# Shaping a nanobody against MarA

MarA, the multiple antibiotic resistance protein of Enterobacterales, is a transcriptional activator. The site studied here spans several of its helices and two stretches of loop, and offers a mix of acidic, basic and hydrophobic side chains.

Target sequence: MSLRKSVLKKIIEAVDTFSLDGYRLDDIAEFSGYSKWHLQRIFKEHTGISLGEYIKHRKMHASAHDLLDKDNTILFVALLYGYESQQTYTRAFKRYFGISPGWFRNMNSSDRYKLLKEYKVPRINNDAQKLMA

Starting nanobody: QVQLVESGGGLVQAGGSLRLSCAASGSISNVLNVGWYRQAPGKQRELVATISSGGITNYADSVKGRFTISRDNAKNTVYLQMNSLKPEDTAVYYCRHQLLRDGIVENYWGQGTQVTVSS

Folding the sequences together gives this model.
């Protein structure tokens, strides 16, 4: 395995470990031992998407599934994913999904599943090879 | 298709200890973050402790030094050791397992176990 492929694999592991825990790109850089700029360049070069956008997609996608538990308030979900307020979370959610967290929560299950499939988190292990070609 | 069963709750005197367990069964794959959350009557559910797939822990300030989270990946089970319990720890405790399946993040919540700390 080449040094760059080994570095990419390590970056993917760090992103998968920390992206859903509220960690930022700076935290992932610290884990990997690479600068933030180096991580972003390597990730973009080999996957075709920005590292920041990938992390944002993972967090937003993960937050949506927590909304399905009616015992979770929208405020609780916002705080769980590192937003300062429900308002800030709602704006980001609308930007990503095109609808509010409240609307999403009250959709029928078939439409929610279709929406989540449309914004599916990239499968880096498989897609990274294809993107690098 | 994932079932979570919390156990280990109960009534305990202040200063005592309890150990919570949360076993996951069903279609388990690619388990990421797992954790414990609690909700006291009339309050918002709050984070207590989480542990990543790589073993990195995070604790609420109110429980640091008293609670310890651990996981046994072979058994798909997460534990919460609760020492030096206080009446303010009284709540229903919920576990949460986070899975990544076919590009979709799935979050599963247990039904909860009651912890009551008497003075």
């Amino acid at each position: 395995m080449s040094l760059r492929k080994s570095v990419l694999k390590k970056i993917i592991e760090a992103v998968d470990t920390f992206s859903l825990d509220g960690y930022r790109l700076d935290d992932i850089a610290e884990f990997s031992g690479y600068s933030k700029w180096h991580l972003q360049r390597i990730f973009k070069e080999h996957t075709g998407i920005s590292l920041g956008e990938y992390i944002k997609h993972r967090k937003m996608h993960a937050s949506a599934h927590d909304l399905l538990d009616k015992d979770n308030t929208i405020l609780f979900v916002a705080l769980l994913y590192g937003y300062e307020s429900q308002q800030t979370y709602t704006r980001a959610f609308k930007r990503y999904f095109g609808i509010s967290p409240g609307w999403f929560r009250n959709m029928n299950s078939s439409d929610r599943y279709k929406l989540l499939k449309e914004y599916k988190v990239p499968r880096i292990n498989n897609d990274a090879q294809k993107l690098m070609a | 298709q994932v079932q979570l069963v919390e156990s280990g709750g109960g009534l305990v005197q202040a200063g005592g200890s309890l150990r919570l367990s949360c076993a996951a069964s069903g279609s388990i794959s690619n388990v990421l973050n797992v954790g414990w959350y609690r909700q006291a009557p009339g309050k918002q559910r709050e984070l207590v402790a989480t542990i990543s797939s790589g073993g990195i822990t995070n604790y609420a300030d109110s429980v640091k030094g008293r609670f310890t989270i651990s996981r046994d990946n072979a058994k798909n089970t997460v534990y919460l050791q609760m020492n030096s319990l206080k009446p303010e720890d009284t709540a229903v405790y919920y576990c949460r397992h986070q899975l990544l399946r076919d590009g979709i993040v799935e979050n599963y919540w247990g039904q909860g176990t009651q912890v009551t700390v008497s003075s």

Every structure and outcome below is a model's prediction, plausible but untested by experiment. Numbering runs sequentially along each chain and follows no antibody scheme. Each step swaps nanobody residues in the working design, the best so far. In every contact, the nanobody residue comes first and its MarA partner second.

## CDR1 and its neighbouring loops

In the starting nanobody, L32 rests on MarA's L20 and N33 hydrogen-bonds to D21. In CDR3, I104 lies against H61, Y113 and K117, while L100 has no regular partner. What is the expected affinity change for L32F/N33G/L100I/I104A? A large decrease. The model cannot place this variant with confidence. Glycine removes a hydrogen-bonding side chain and alanine removes hydrophobic bulk, and either could matter.

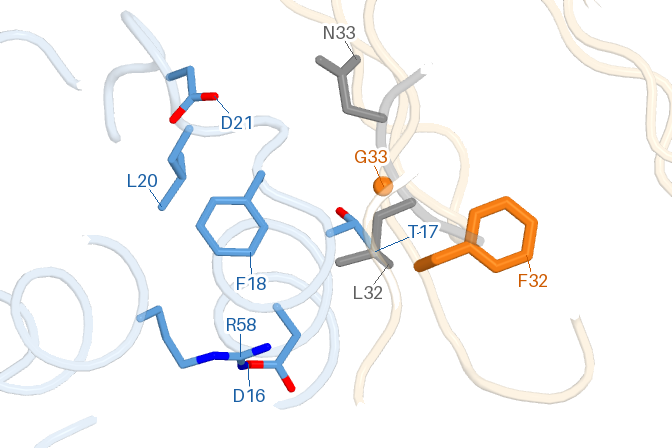
L32F and N33G near MarA's D16, L20 and D21, with old side chains gray, new ones orange and target residues blue. Throughout, dashed lines are the polar contacts of just the one model drawn; the text counts only contacts that most of the models share.

Alongside N33 and I104, E106 contacts MarA's H65, and N107 hydrogen-bonds with A62, H65 and D66. How would you describe the impact of N33V/I104W/E106S/N107D on binding? Strongly negative, the model predicts. No reliable pose emerges. Aspartate at 107 would face the acidic D66, and tryptophan may crowd position 104.

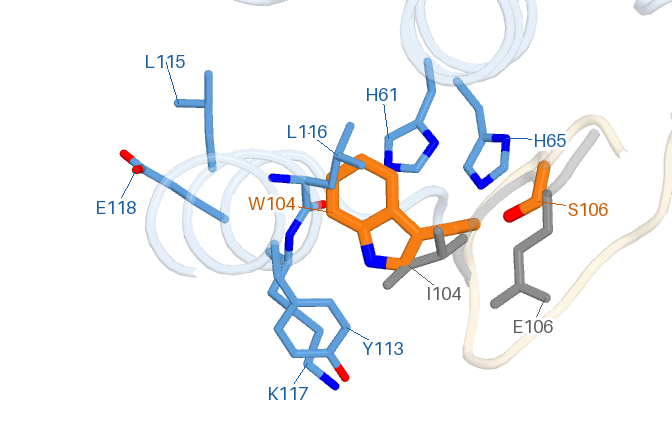
I104W and E106S near MarA's H61, H65, Y113 and K117, overlaid on the working design's pose.

L32 leans on MarA's L20, whereas the nanobody's N58 in CDR2 makes no lasting contact. What does L32I/N58F mean for binding? Enhanced binding is predicted, and this becomes the working design. The pose shifts, leaving I32 grazing MarA's D16 and R58, and F58 grazing T17. N33 trades its bond to D21 for one to the D16 backbone, T50 bonds to the T17 backbone, and Q44 meets L79. R96 gives up D66 and Y81. Since the new side chains touch so lightly, the gain may come from this reseating.

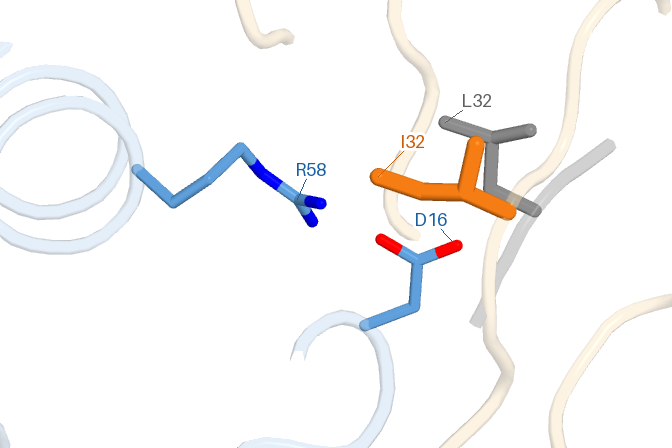
L32I beside MarA's D16 and R58, with the earlier nanobody overlaid on the variant's pose.

T50 now holds MarA's T17 backbone, I56 touches E13, and G103 pairs backbone to backbone with V121. S29 has no settled partner. What affinity change is expected from S29A/T50A/I56N/G103L? A steep drop. The variant finds no convincing placement. Alanine lacks threonine's hydroxyl, and leucine may not suit the backbone shape that glycine allows.

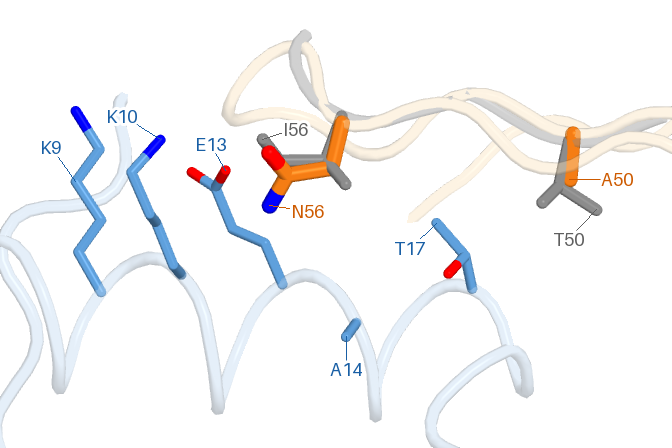
I56N and T50A near MarA's E13, A14 and T17, overlaid on the working design's pose.

## CDR3 along the H61–H65 helix

The nanobody's Q98 hydrogen-bonds to MarA's R58, E106 lies on H65, and F58 brushes T17. N30 holds nothing steadily. How would N30G/F58I/Q98R/E106V affect binding? Negatively, most likely. R98 forms a salt bridge with D21 and touches L20, I58 meets F18 and Y23, and V106 stays on H65, while G30 remains unengaged. The pose moves, however, and T50 loses its bond to T17. The new contacts apparently fail to pay for that rearrangement.

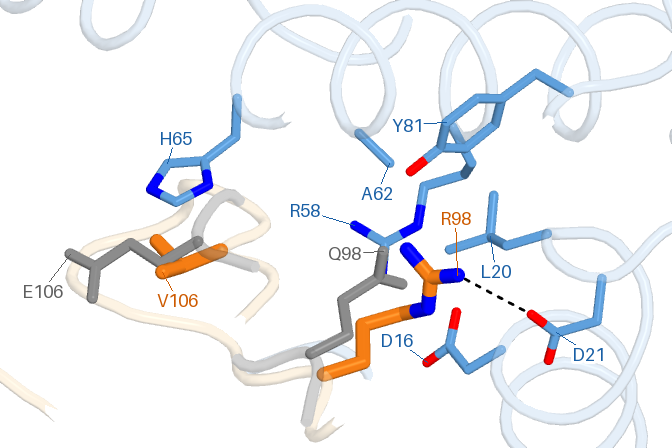
Q98R and E106V near MarA's L20, D21, R58 and H65.

I104 sits against MarA's Y113, L116 and K117, and E106 against H65. Neither V31 nor R101 has a steady partner. What is the binding consequence of V31I/R101V/I104L/E106Y? Stronger predicted binding, so all four swaps join the working design. L104 and Y106 keep the same partners, and I31 and V101 remain free. Tyrosine may offer the histidine ring a broader surface, and leucine may fit its patch better, but the contacts alone do not explain the gain.

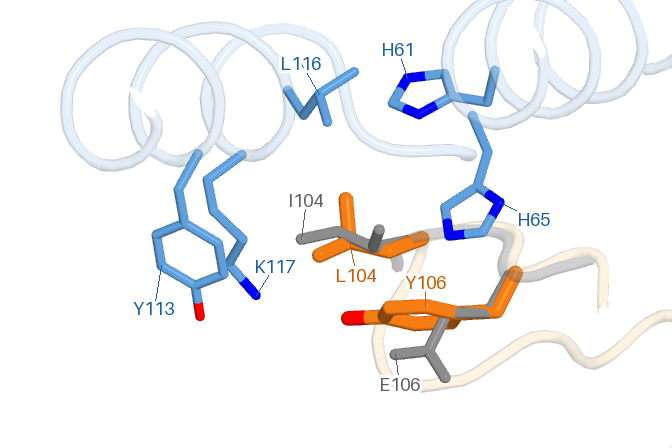
I104L and E106Y beside MarA's H65, Y113, L116 and K117.

## CDR1 and CDR2 around D16 and T17

I32 now rests on MarA's D16, and T57 just reaches T17. What is the expected affinity change for I32Y/T57Y? A decrease. Y32 hydrogen-bonds to D16 and also reaches MarA's R58 and I124, while Y57 skims F18. The added contacts do not account for this result, though two large rings could be awkward to accommodate.

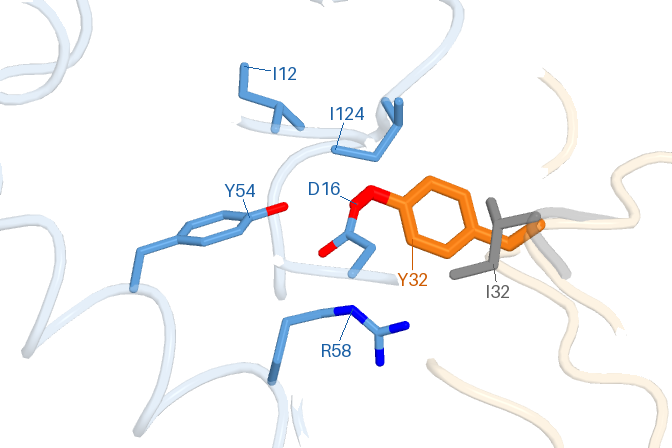
I32Y among MarA's D16, R58 and I124.

S52, like T57, lies next to MarA's T17, but in firmer contact. How would you describe the impact of S52I/T57Y? Very negative for predicted binding. I52 still touches T17, Y57 has no stable partner, and T50 picks up L20. Elsewhere, F58 loses its packing on F18 and D102 its backbone bond to K117. T57Y also features in the milder decline of the previous step, which casts suspicion on branched bulk at 52 without isolating it.

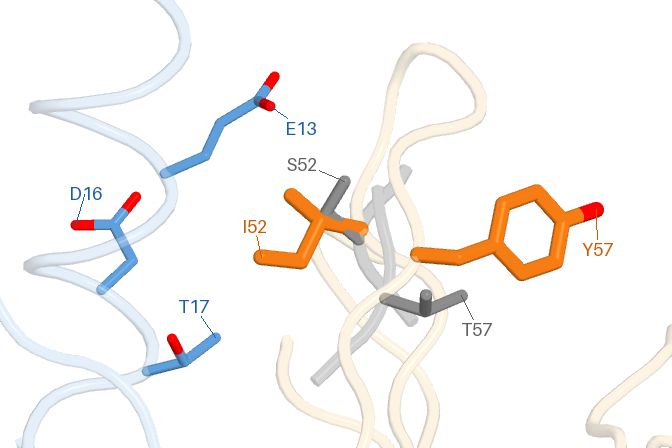
S52I and T57Y near MarA's E13, D16 and T17.

## The Y113–V121 patch and the CDR2 contacts

L104 covers MarA's Y113, L116 and K117, while I32 sits on D16. What follows for binding from I32W/L104S? Sharply reduced binding, by prediction. No trustworthy pose is found. Serine is probably too small and polar for the patch at 104, and tryptophan may be too large at 32.

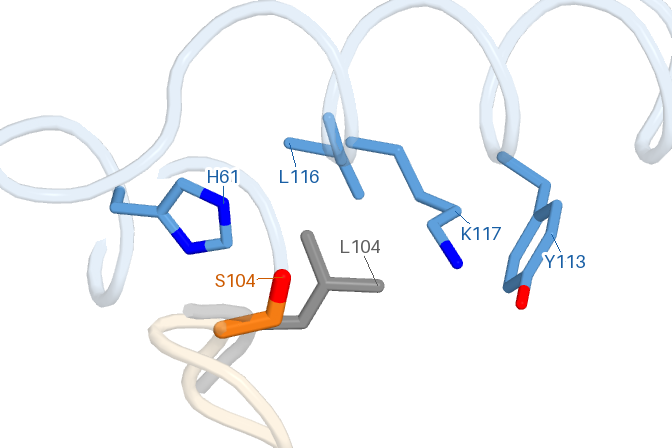
L104S beside MarA's Y113, L116 and K117.

The next step restores four starting residues where I32 touches MarA's D16, F58 touches F18, L104 touches the Y113 patch and Y106 touches H65. What affinity change is expected for I32L/F58N/L104I/Y106E? A fall. L32 has no steady contact, N58 meets Y23, I104 adds H61, and E106 stays on H65. The pose shifts, with R96 regaining D66 and Y81 and L100 losing its contact with V121. At least some of the four replaced side chains therefore seem useful, since I31 and V101 alone do not preserve the advantage.

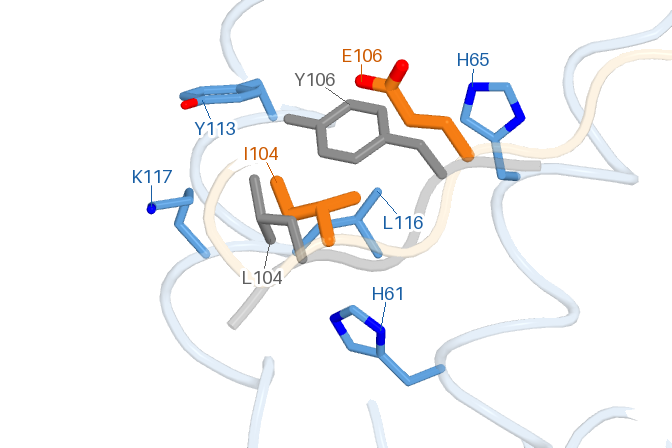
L104I and Y106E near MarA's H61, H65, Y113 and K117.

T50 bonds to MarA's T17 backbone, L100 and G103 both engage V121, and L104 occupies the Y113 patch. How would T50V/L100S/G103Q/L104I affect binding? Very unfavorably, the model suggests. The nanobody docks differently, with V50 on L79 and I104 against MarA's L20, Q40, L51, G52 and I55. S100 and Q103 have no steady partners. Isoleucine at 104 fits the original site in other variants, so the other swaps are likelier causes.

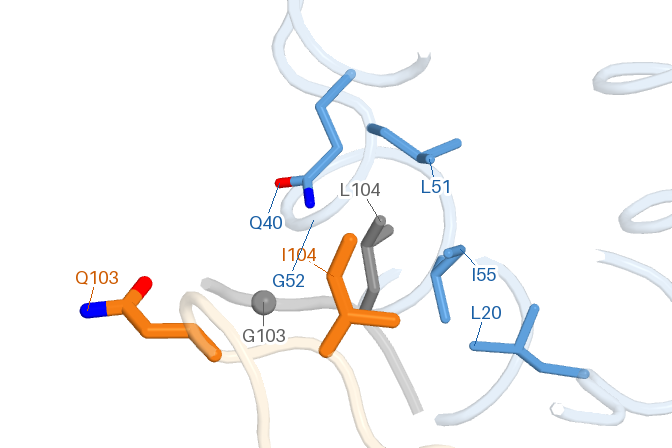
L104I and G103Q with MarA's L20, Q40, L51, G52 and I55, the earlier nanobody overlaid on the variant's pose.

T50 hydrogen-bonds to MarA's T17, and D102 uses its backbone to bond to K117. What does T50L/D102S mean for binding? Much weaker predicted binding. The complex cannot be modelled confidently. Leucine, like alanine and valine before it, has no hydroxyl for T17. Serine could keep a backbone bond, but removes a negative charge near a lysine.

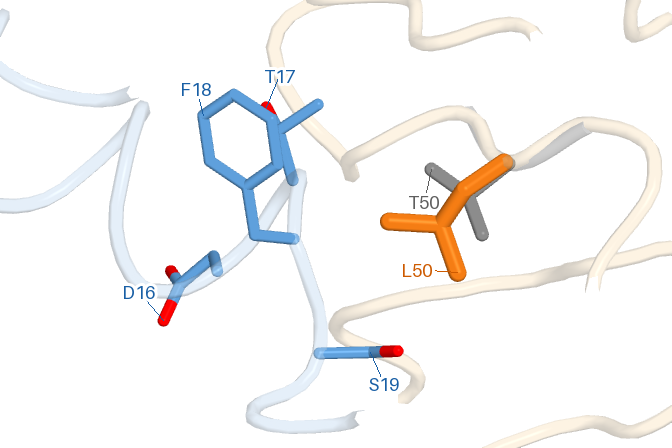
T50L near MarA's D16, T17, F18 and S19, overlaid on the working design's pose.

## The polar contacts of CDR3 and their surroundings

L100 rests on MarA's V121, D102 bonds to K117, and Y106 lies on H65. N107 hydrogen-bonds with A62, H65, D66 and Y81. What is the expected affinity change for L100F/D102F/Y106W/N107S? A large loss. The model settles on no dependable arrangement. Three bigger aromatic side chains may crowd the loop, and serine is unlikely to reproduce asparagine's network.

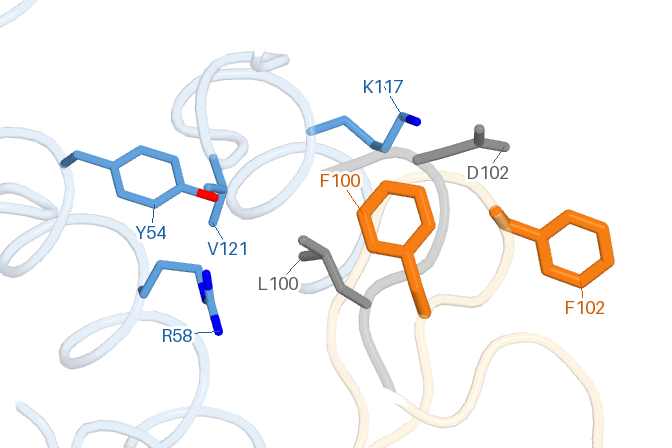
D102F and L100F near MarA's R58, K117 and V121, overlaid on the working design's pose.

The nanobody's F58 lies against MarA's F18, while R96 hydrogen-bonds to S19 and forms a salt bridge with D21. How would you describe the impact of F58K/R96L on binding? Severely negative, in all likelihood. The placement becomes uncertain. Leucine cannot make either polar interaction, and lysine puts a charge where two aromatic residues met.

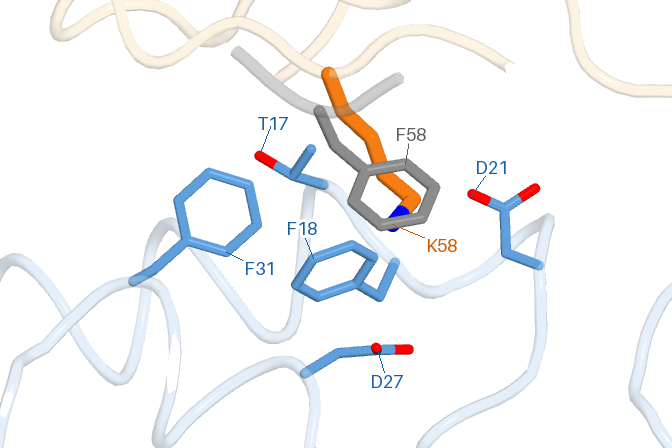
F58K near MarA's T17, F18 and F31.

Another step returns to starting residues. I32 touches MarA's D16, F58 touches F18 and L104 touches the Y113 patch, while the nanobody's I31 is unengaged. What is the binding consequence of I31V/I32L/F58N/L104I? Reduced binding is predicted. V31 stays free, L32 returns to L20, which Q98 also meets, and N58 and I104 keep their predecessors' partners. Fit may matter here more than the identity of the partners. Keeping V101 and Y106 is apparently not enough.

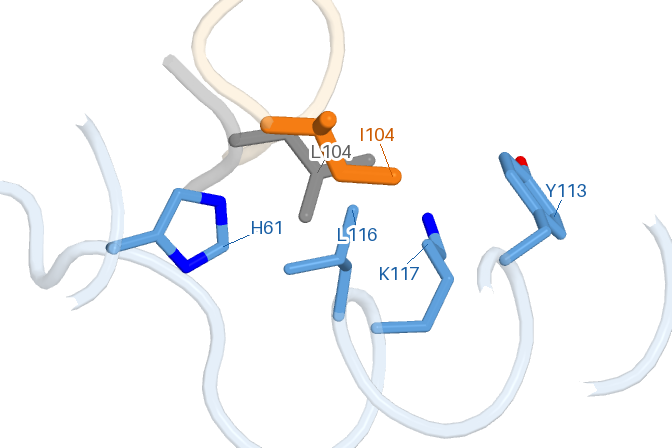
L104I beside MarA's H61, Y113, L116 and K117.

## The CDR3 tip and its flanks

D102 and G103 make backbone bonds to MarA's K117 and V121, next to L104 on its patch. The nanobody's G55 has no regular contact. What affinity change is expected from G55A/D102R/G103V/L104R? A major decrease. No credible pose results. Two arginines near K117 could be repelled, and valine may strain the loop at 103.

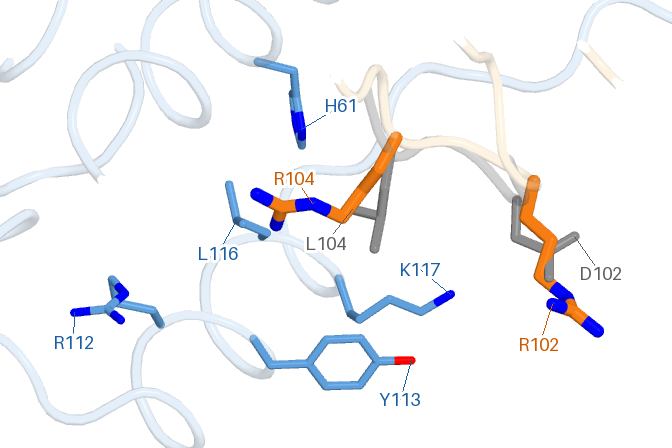
L104R and D102R near MarA's R112, Y113 and K117, overlaid on the working design's pose.

S52 touches MarA's T17, G103 pairs with V121, L104 covers the Y113 patch, and Y106 lies on H65. How would S52F/G103V/L104P/Y106A affect binding? Very negatively, according to the model. It cannot seat the variant reliably. Valine followed by proline would restrict the loop's shape, alanine offers H65 little surface, and phenylalanine again adds bulk at 52.

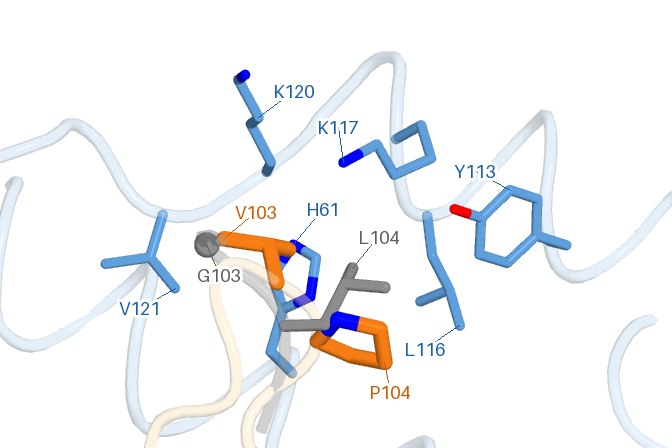
G103V and L104P near MarA's Y113, K117 and V121, overlaid on the working design's pose.

F58 contacts MarA's F18, D102 and G103 bond to K117 and V121, and N107 makes its network around D66. What follows for binding from F58I/D102F/G103D/N107H? Greatly reduced binding is expected. The docking is again unresolved. Replacing the glycine or the asparagine could each disrupt hydrogen bonds, and their effects cannot be separated from those of the other swaps.

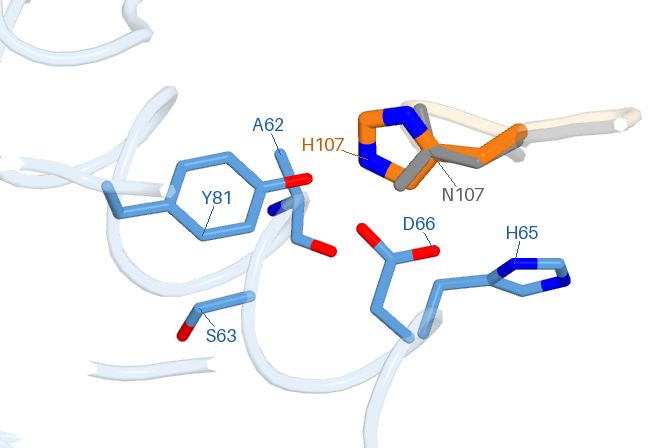
N107H near MarA's A62, H65, D66 and Y81, overlaid on the working design's pose.

## The whole interface

The best design carries V31I/L32I/N58F/R101V/I104L/E106Y. Its predicted binding is far better than that of the starting nanobody, though the modelled interface is only moderately confident.

Final nanobody: QVQLVESGGGLVQAGGSLRLSCAASGSISNIINVGWYRQAPGKQRELVATISSGGITFYADSVKGRFTISRDNAKNTVYLQMNSLKPEDTAVYYCRHQLLVDGLVYNYWGQGTQVTVSS

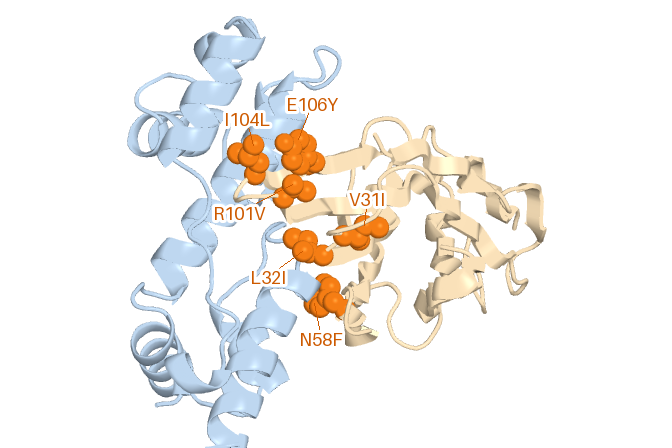
The final complex, with MarA pale blue, the nanobody pale orange and side chains that differ from the start as orange spheres.

The predictions favor a CDR3 that combines hydrogen bonds with hydrophobic packing. It has arginine at 96 for MarA's S19 and D21, leucine at 100 for V121, and aspartate and glycine at 102 and 103, whose backbones bond to K117 and V121. Leucine at 104 covers Y113, L116 and K117, valine at 105 meets H61 and A62, tyrosine at 106 lies on H65, and asparagine at 107 bonds around D66.

In the other loops, they favor isoleucine at 32 and asparagine at 33 against MarA's D16, threonine at 50 and a small serine at 52 against T17, and phenylalanine at 58 against F18. The framework contributes too, with Y37 and W109 bonding to MarA's D21 and D66, and Q44 and R45 lying on L79 and F76.

The predictions disfavor variants that lose the hydroxyl at 50, enlarge 52, replace D102, G103 or N107, or put anything other than leucine or isoleucine at 104. Every step changes several residues at once, so these preferences are inferred from combinations.